The target is a sialate O-acetylesterase domain-containing protein from Flavobacteriaceae, and the sequence shown may be just one domain of it. The site is made largely of loops, bordered by short stretches of helix and strand, and it mixes hydrophobic side chains, glycines and charged groups.

Target sequence: MKFGFVLFLFSFLLACTPQDLELDDPIIIVVAGQSNAVGAGNAAESATGLKNCFEYNSILNAITPLQDPVGQVDLGFEQAVTGSLSPSLALNLSKITNQEILIVQCAKGGSALHPLAEQNNWGVWGKTGGLLSNSYRKIDRALSKIAESSNSQPKLNAIIWSQGENDGEAIGKGKLTRLQYKSSLQKLINNYRNKYGAALPFIIVETGRNVSCRICDSGFEIVRQVQREVADEDNYTFIGYSETEYFEQRNWLQDPVHYNQTALNHIGETLANFLVASQIDIY

The binder is a 65-residue minibinder with three helices.

Starting sequence: SAREDFIQFLEAQIEQLREFLKNNKNLSPEEKEFIRKELEELEKELEEAKNGDDDFDDDEDDYYY

Folding the sequences together gives this model.
Amino acid sequence: MKFGFVLFLFSFLLACTPQDLELDDPIIIVVAGQSNAVGAGNAAESATGLKNCFEYNSILNAITPLQDPVGQVDLGFEQAVTGSLSPSLALNLSKITNQEILIVQCAKGGSALHPLAEQNNWGVWGKTGGLLSNSYRKIDRALSKIAESSNSQPKLNAIIWSQGENDGEAIGKGKLTRLQYKSSLQKLINNYRNKYGAALPFIIVETGRNVSCRICDSGFEIVRQVQREVADEDNYTFIGYSETEYFEQRNWLQDPVHYNQTALNHIGETLANFLVASQIDIY
Amino acid sequence: SAREDFIQFLEAQIEQLREFLKNNKNLSPEEKEFIRKELEELEKELEEAKNGDDDFDDDEDDYYY
């Protein structure tokens, strides 16, 4: 990644002339979670032609055109290396709704929902782990930025959640129970709703497989089961994508757990269609 | 501990922003000031974490074991 990182850094710097764009009442979508939410795909194969698609840049406090690699190394979060689901999501959502789309990336590879699943101090999504509070910081700054140019009070329209691999590994290895994971997921969702609205849509990309670790993979299955249970029990939590478990036989994994760009594009498109189908009131 | 992990998490963020300022010399005065204020907030949060915020332990004990 050394050569690719340096090349993208120079390209990003050269393209920094248009900076702080002004939007009026965009659809605001948070993409949060761990490495598959960060994006480990291929930007060259990511969606293009992103006319009405934007990202909040937390380092610069600016609205910028959306393009992979998305995200910033800031607030404990990461930038895609190099492609993500977000351009496909935003492009397809913009086409369907004919509205401007603002993406807020809040993702950190290797991060855990429950503290017992934490590895290497990369962050935890609970109240004491830092990532949840930093996501509040990033989201609130994005909302404040939009409020500077919006004719109405901006609101967060949905959270896309792609996470569970760390917790699945911990479950498979006997370090975390199914009930502990379920309670942590419910608390995360409630925390976002206490902050951003009681009916805030929480859209889960089901956790995929670990095709190289059988015990870990059994924990990934338990994570998927819990995600479905929470969605079934909660009127505003949804499984927006349920095909990740089949990615190995589609050749849509680029390593035992990470999705390639074909998969990430398909996730983005499917989520956009789901948001419109399930979110009639957002028009 | 959860407290020690959070302290290390904050220290890493502070280092990342200091390195960004060091490596990006073409930032506008407004961009530099925004980052400087973020550093001030993180440094305050780090000091608070070091001075014994008990909330770290209570949240981890809510789960069934």

Each step makes its changes in the parent sequence, meaning the best design up to that point. All structures and outcomes here come from computation, and none from experiment.

## Step 1

Q: If the binder carries F56->W + Y65->D, would you call it stronger or weaker?

A: Neither; predicted binding is comparable to before. In helix 3, tryptophan only grazes target T128, as phenylalanine does. At the binder's tip, aspartate gives up the tyrosine's packing against target T177, and the pose shifts. That contact seems dispensable, at least in this combination. The parent sequence stays.

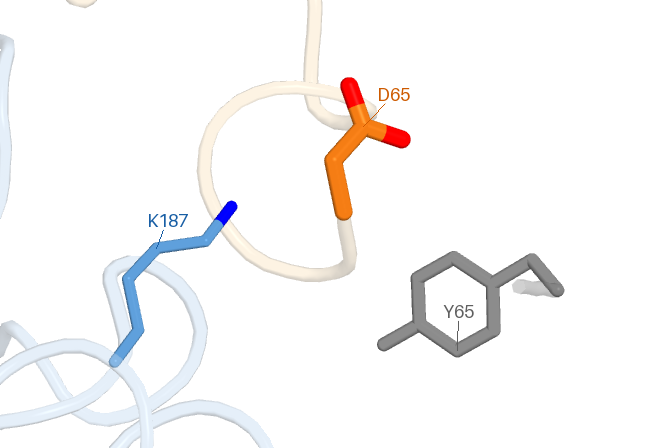
Y65->D near target K187, with the old binder laid onto the new pose, the old side chain in gray, the new in orange and target residues in blue. The close-ups each come from a single predicted structure, whose polar contacts are dashed; a bond that most other predictions lack is treated as absent in the text.

## Step 2

Q: What verdict would you give F6->Y + L17->K + Y63->L?

A: Unfavourable; predicted binding goes down. In the parent sequence, F6 in helix 1 rests on target G130, and nearby L17 brushes target D74. Y63 in helix 3 lies against target H114, S183 and S184, hydrogen bonding to the last.

The variant cannot be placed reliably, so its contacts are unknown. A hydroxyl added at position 6 might crowd the target backbone, and leucine at 63 cannot make the tyrosine's hydrogen bond, but no single change can be blamed. All three are dropped.

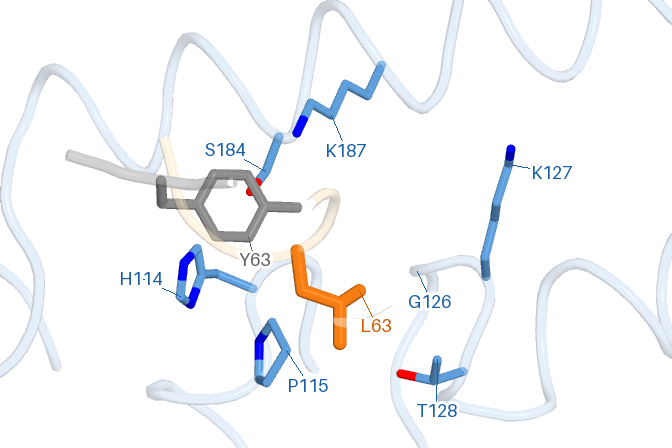
Y63->L, laid onto the parent's pose, near target H114, P115, S184 and K187.

## Step 3

Q: Is it true that Q13->F + E60->T + Y63->Q would leave binding unaffected?

A: No, binding is predicted to drop. Binder Q13, midway along helix 1, sits against target L75 and G76 and hydrogen bonds to N134. Phenylalanine is bulkier and cannot form that bond, which makes it a plausible culprit. However, binder Y63 also loses its ring, while E60 has no lasting contact to lose. With no trustworthy pose, the cause remains open. The parent sequence is kept.

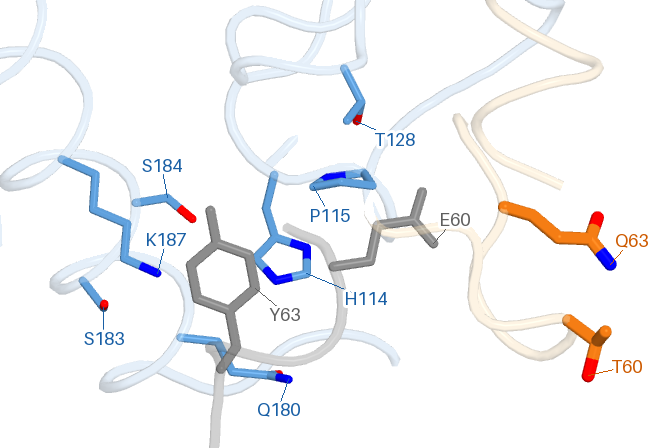
Y63->Q + E60->T, laid onto the parent's pose, near target H114, Q180, S183 and S184.

## Step 4

Q: Does D5->K compromise recognition of the target?

A: No, predicted recognition improves. The aspartate, near the start of helix 1, lies against target N121 and close to the equally negative E118. Lysine makes only glancing contact with target E118, N120 and N121. Since no firm new bond appears, the gain probably comes from replacing repulsion with a compatible charge. This variant becomes the parent sequence.

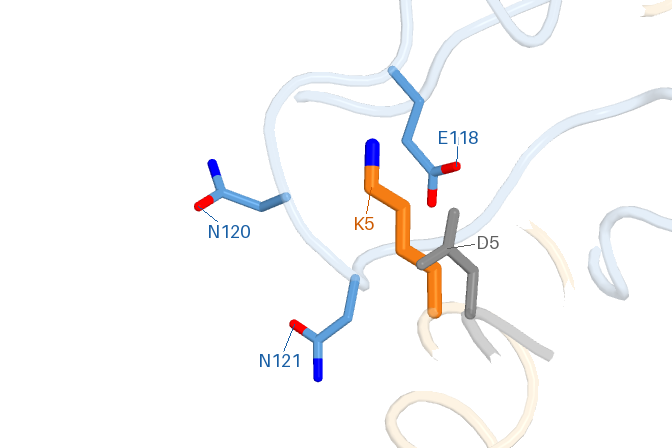
D5->K beside target E118, N120 and N121.

## Step 5

Q: How does F9->L + L27->F + E38->Q compare with the parent sequence?

A: It is predicted to underperform by a wide margin. Binder F9, in helix 1, nestles among target G76, W122, G123, G130 and L131. Glycines have no side chain, so they expose backbone that a flat ring can cover closely, and branched leucine probably fits less well.

Binder L27, in a loop, hardly reaches target L60. E38, in helix 2, forms a salt bridge with target R141 but sits near the negative D74, so glutamine would remove both an attraction and a repulsion. No dependable pose emerges to separate these effects, and nothing is carried forward.

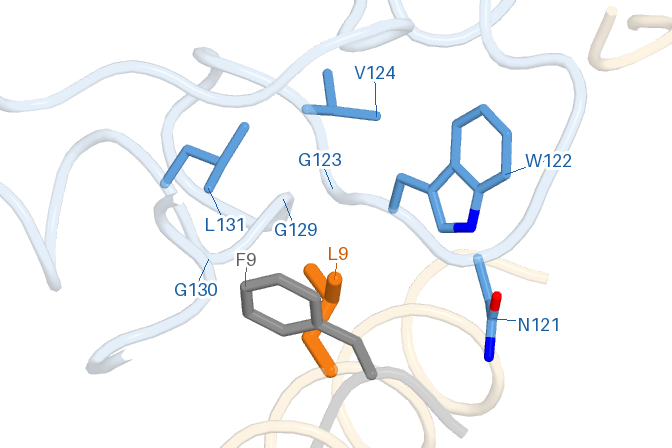
F9->L, laid onto the parent's pose, among target W122, G123, G130 and L131.

## Step 6

Q: Does F9->L + D62->Y damage binding to the target?

A: It does; predicted binding suffers badly, and the binder finds no convincing placement. Binder D62, in helix 3, makes only marginal contact with target K187, whereas F9 fills the glycine-lined patch. Two steep losses now share F9->L, which suggests that hydrophobicity is not enough here and that the ring's size and shape matter. The parent sequence stands.

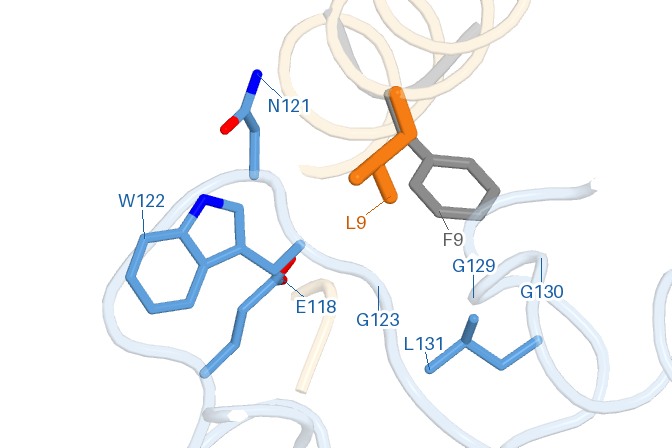
F9->L, laid onto the parent's pose, with target N121, W122, G123, G130 and L131.

## Step 7

Q: With K5->M + E31->D + F56->Q, would you call the binder stronger or weaker?

A: Much weaker, by prediction. Methionine removes the binder's positive charge near target E118. Aspartate shortens E31, which leans on target L60 from helix 2. Glutamine replaces the ring of F56, which in this parent sequence rests on target T128. Each could cost something, but the pose is too uncertain to say which does. The changes are discarded.

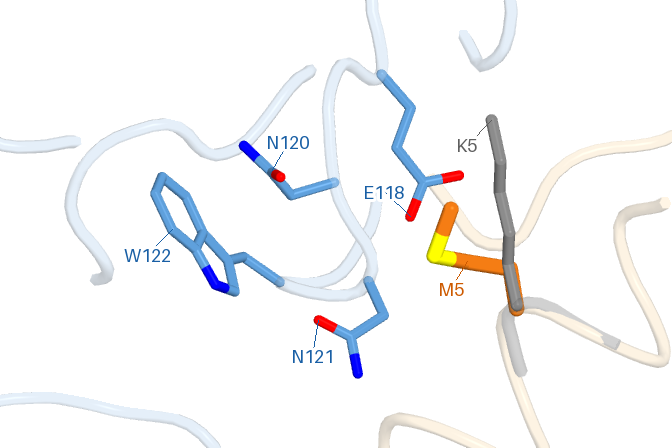
K5->M, laid onto the parent's pose, near target E118, N120, N121 and W122.

## Step 8

Q: What is your verdict on Q13->N + F56->W + Y64->F?

A: Favourable; predicted binding goes up. Binder Q13 packs against target L75 and G76 and bonds to N134, while the shorter asparagine hydrogen bonds to the backbone of G76. Binder W56 lies on target T128 as phenylalanine does, and position 64 makes no lasting contact with either ring.

The clearest difference is at 13, where a compact amide may suit the space better, though the credit cannot be divided. All three changes enter the parent sequence.

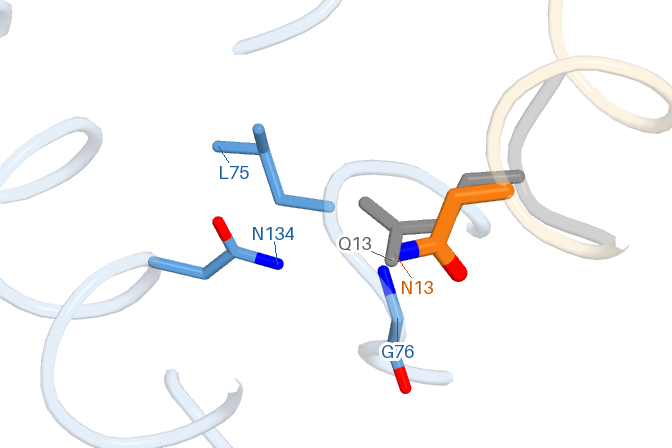
Q13->N beside target L75, G76 and N134.

## Step 9

Q: Would F6->K leave binding to the target unaffected?

A: No, predicted binding falls sharply. The binder's phenylalanine covers target G129 and G130, whereas lysine merely skims T128. Binder K5 gains a salt bridge to target E118, but that does not make up the loss. Because this change comes alone, it is good evidence that position 6 matters, probably because a flexible, charged chain cannot cover the glycines as a ring does. F6 stays.

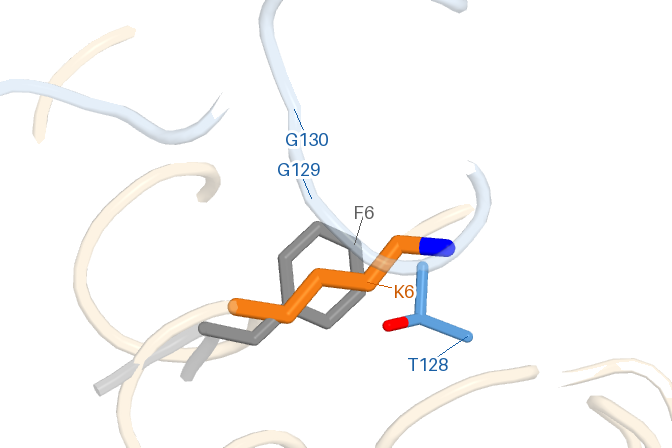
F6->K beside target T128, G129 and G130.

## Step 10

Q: Is recognition of the target compromised by A2->L + E38->T?

A: No, recognition is predicted to improve. Binder A2 has no steady partner, but leucine reaches target P115 and adds hydrophobic contact at the start of helix 1. At binder position 38, glutamate packs against target L75 and R141 and forms a salt bridge to the arginine, at the price of lying near D74. Threonine still packs against R141 and hydrogen bonds to it, without that repulsion.

Elsewhere, binder K5 pairs with target E118, N13 settles against target L75, and F34 gains contact with target L60. Either change could be responsible, and both join the parent sequence.

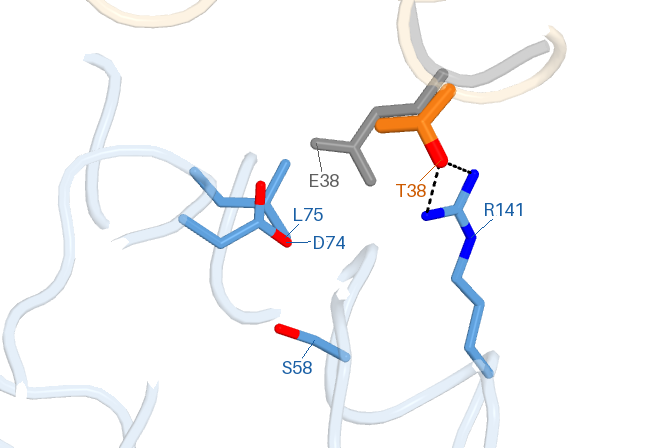
E38->T among target S58, D74, L75 and R141.

## Step 11

Q: How would you rate K37->E + D62->N against the parent sequence?

A: It is expected to underperform greatly, and it docks in a different pose. Binder position 37, in helix 2, has no steady contact before or after, and position 62 goes from none to a faint touch on target E169. These contacts do not explain the loss. Reversing a charge on an already acidic binder might disturb its helices or its orientation, but that is conjecture. Neither change is kept.

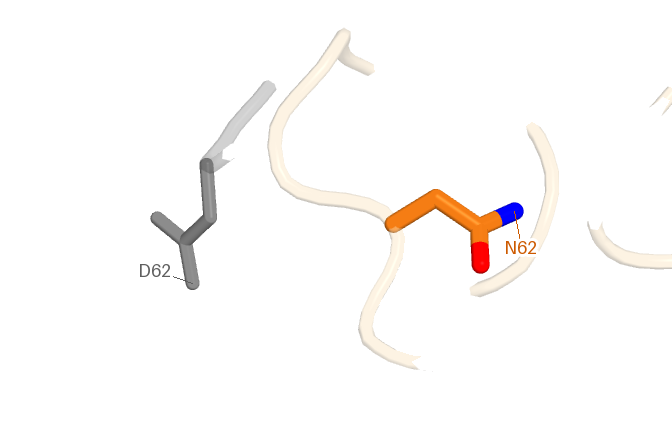
D62->N, with the old binder laid onto the new pose and no target residue near enough to draw.

## Step 12

Q: Would Q8->L + T38->Y damage binding?

A: It would; predicted binding suffers heavily, with no reliable pose. Binder Q8, in helix 1, hydrogen bonds to target N121, which leucine's side chain cannot do. Binder T38 fits against target R141, where the much larger tyrosine may lack room. Two hydrogen bonds are put at risk together, so their individual worth is unclear. The parent sequence is unchanged.

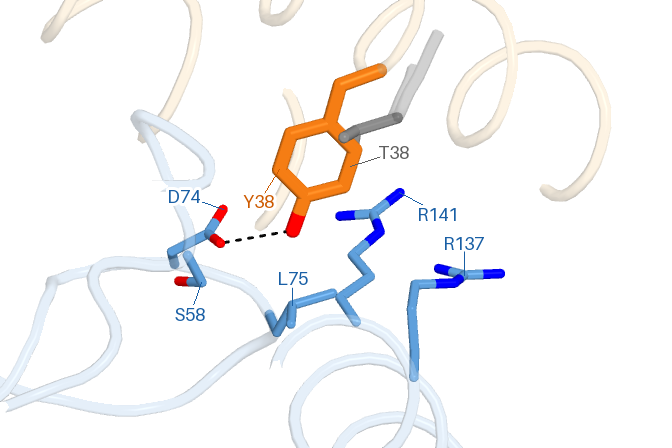
T38->Y among target S58, D74, L75, R137 and R141.

## Step 13

Q: Would you call the binder stronger or weaker after F9->D + D59->K + F64->V?

A: Far weaker in the prediction, which yields no credible placement. Binder D59 only brushes target K127, and F64 has no regular partner. F9, by contrast, covers target G76, G123, G130 and L131. Aspartate would trade that broad surface for a charge that is costly to bury. This is the likeliest cause and agrees with both leucine variants, although position 9 never changes alone. The variant is set aside.

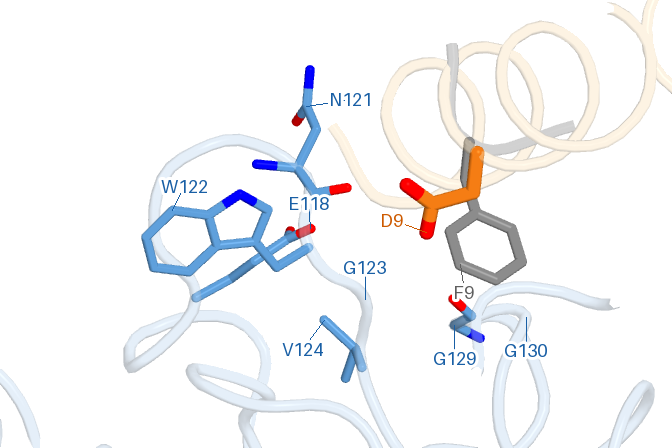
F9->D, laid onto the parent's pose, near target N121, W122, G123 and G130.

## Step 14

Q: What verdict does N13->D deserve?

A: Unfavourable; predicted binding declines. In the current parent sequence, N13 packs against target L75 and hydrogen bonds to N134. Aspartate keeps both contacts and adds a bond to the backbone of target G76. Binder Y63 gains contact with target L116, while binder L42 loses its hold on target L75.

The two side chains are nearly the same size, so charge is the probable problem. A partly buried carboxylate, not far from target D74, may cost more than an extra hydrogen bond repays. N13 stays.

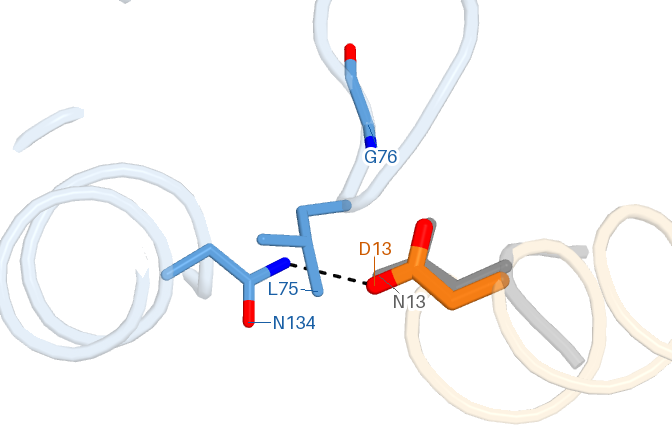
N13->D beside target L75, G76 and N134.

## Step 15

Q: Is it true that Q8->E + D62->N + Y63->Q would leave binding unaffected?

A: Yes, predicted binding is essentially unaffected. Glutamate at binder position 8 preserves the hydrogen bond to target N121. Position 62 has no steady contact either way, and Y63, which by now only grazes target Q180, has little to lose.

In hindsight, tolerating D62->N points toward K37->E in step 11. Tolerating Y63->Q points more weakly toward Q13->F in step 3, since Y63 is more engaged in that earlier design. The parent sequence is retained.

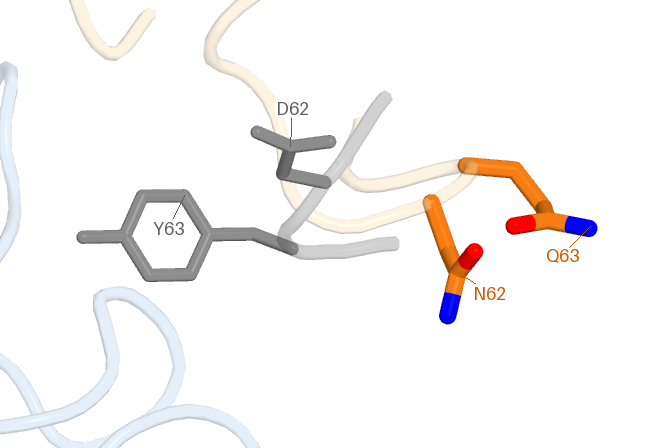
Y63->Q + D62->N, with the old binder laid onto the new pose and no target residue near enough to draw.

## The resulting design

The best design overall comes from step 10 and carries A2->L + D5->K + Q13->N + E38->T + F56->W + Y64->F. It is predicted to bind far better than the starting design, with a confidently modelled interface.

Final sequence: SLREKFIQFLEANIEQLREFLKNNKNLSPEEKEFIRKTLEELEKELEEAKNGDDDWDDDEDDYFY

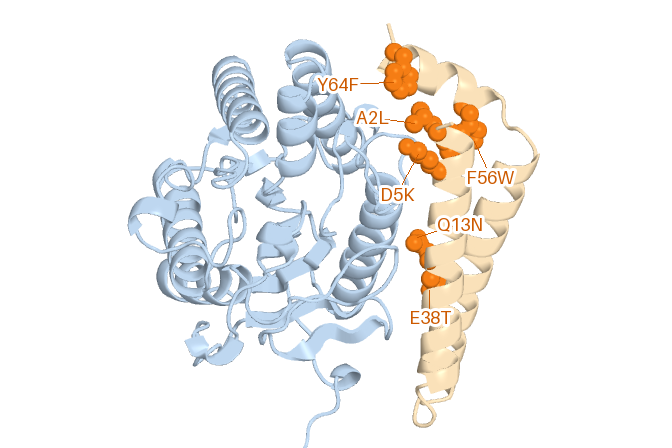
The whole final complex, with the target in pale blue, the binder in pale orange and side chains that differ from the start as orange spheres.

## What this target wants

The predictions favour an interface carried by the binder's first two helices. At its heart, F6 and F9 lay flat, nonpolar rings on the target's glycine-rich surface around G123, G129 and G130. Around them, the favoured binder residues are a positive side chain at 5 facing target E118, a hydrogen-bonding group at 8 for target N121, and a small neutral amide at 13 between target L75 and N134.

Leucine at binder position 2, on target P115, and threonine at 38, against target R141, are favoured as a pair. Helix 2 also offers E41 and E45 to target R137 and R141, while binder F20, F34 and I35 cover target I59 and L42 meets target L75. These supporting residues are never varied, so their value is inferred from contacts alone. Helix 3 contributes an aromatic ring at 56 on target T128, and the binder's tail appears fairly tolerant.

The predictions argue against replacing either central phenylalanine and against a negative charge at binder position 5 or 13. Less certainly, they disfavour bulky rings at 13 or 38 and a charge reversal at 37. Near the target's acidic residues, avoiding repulsion appears to matter as much as adding a bond.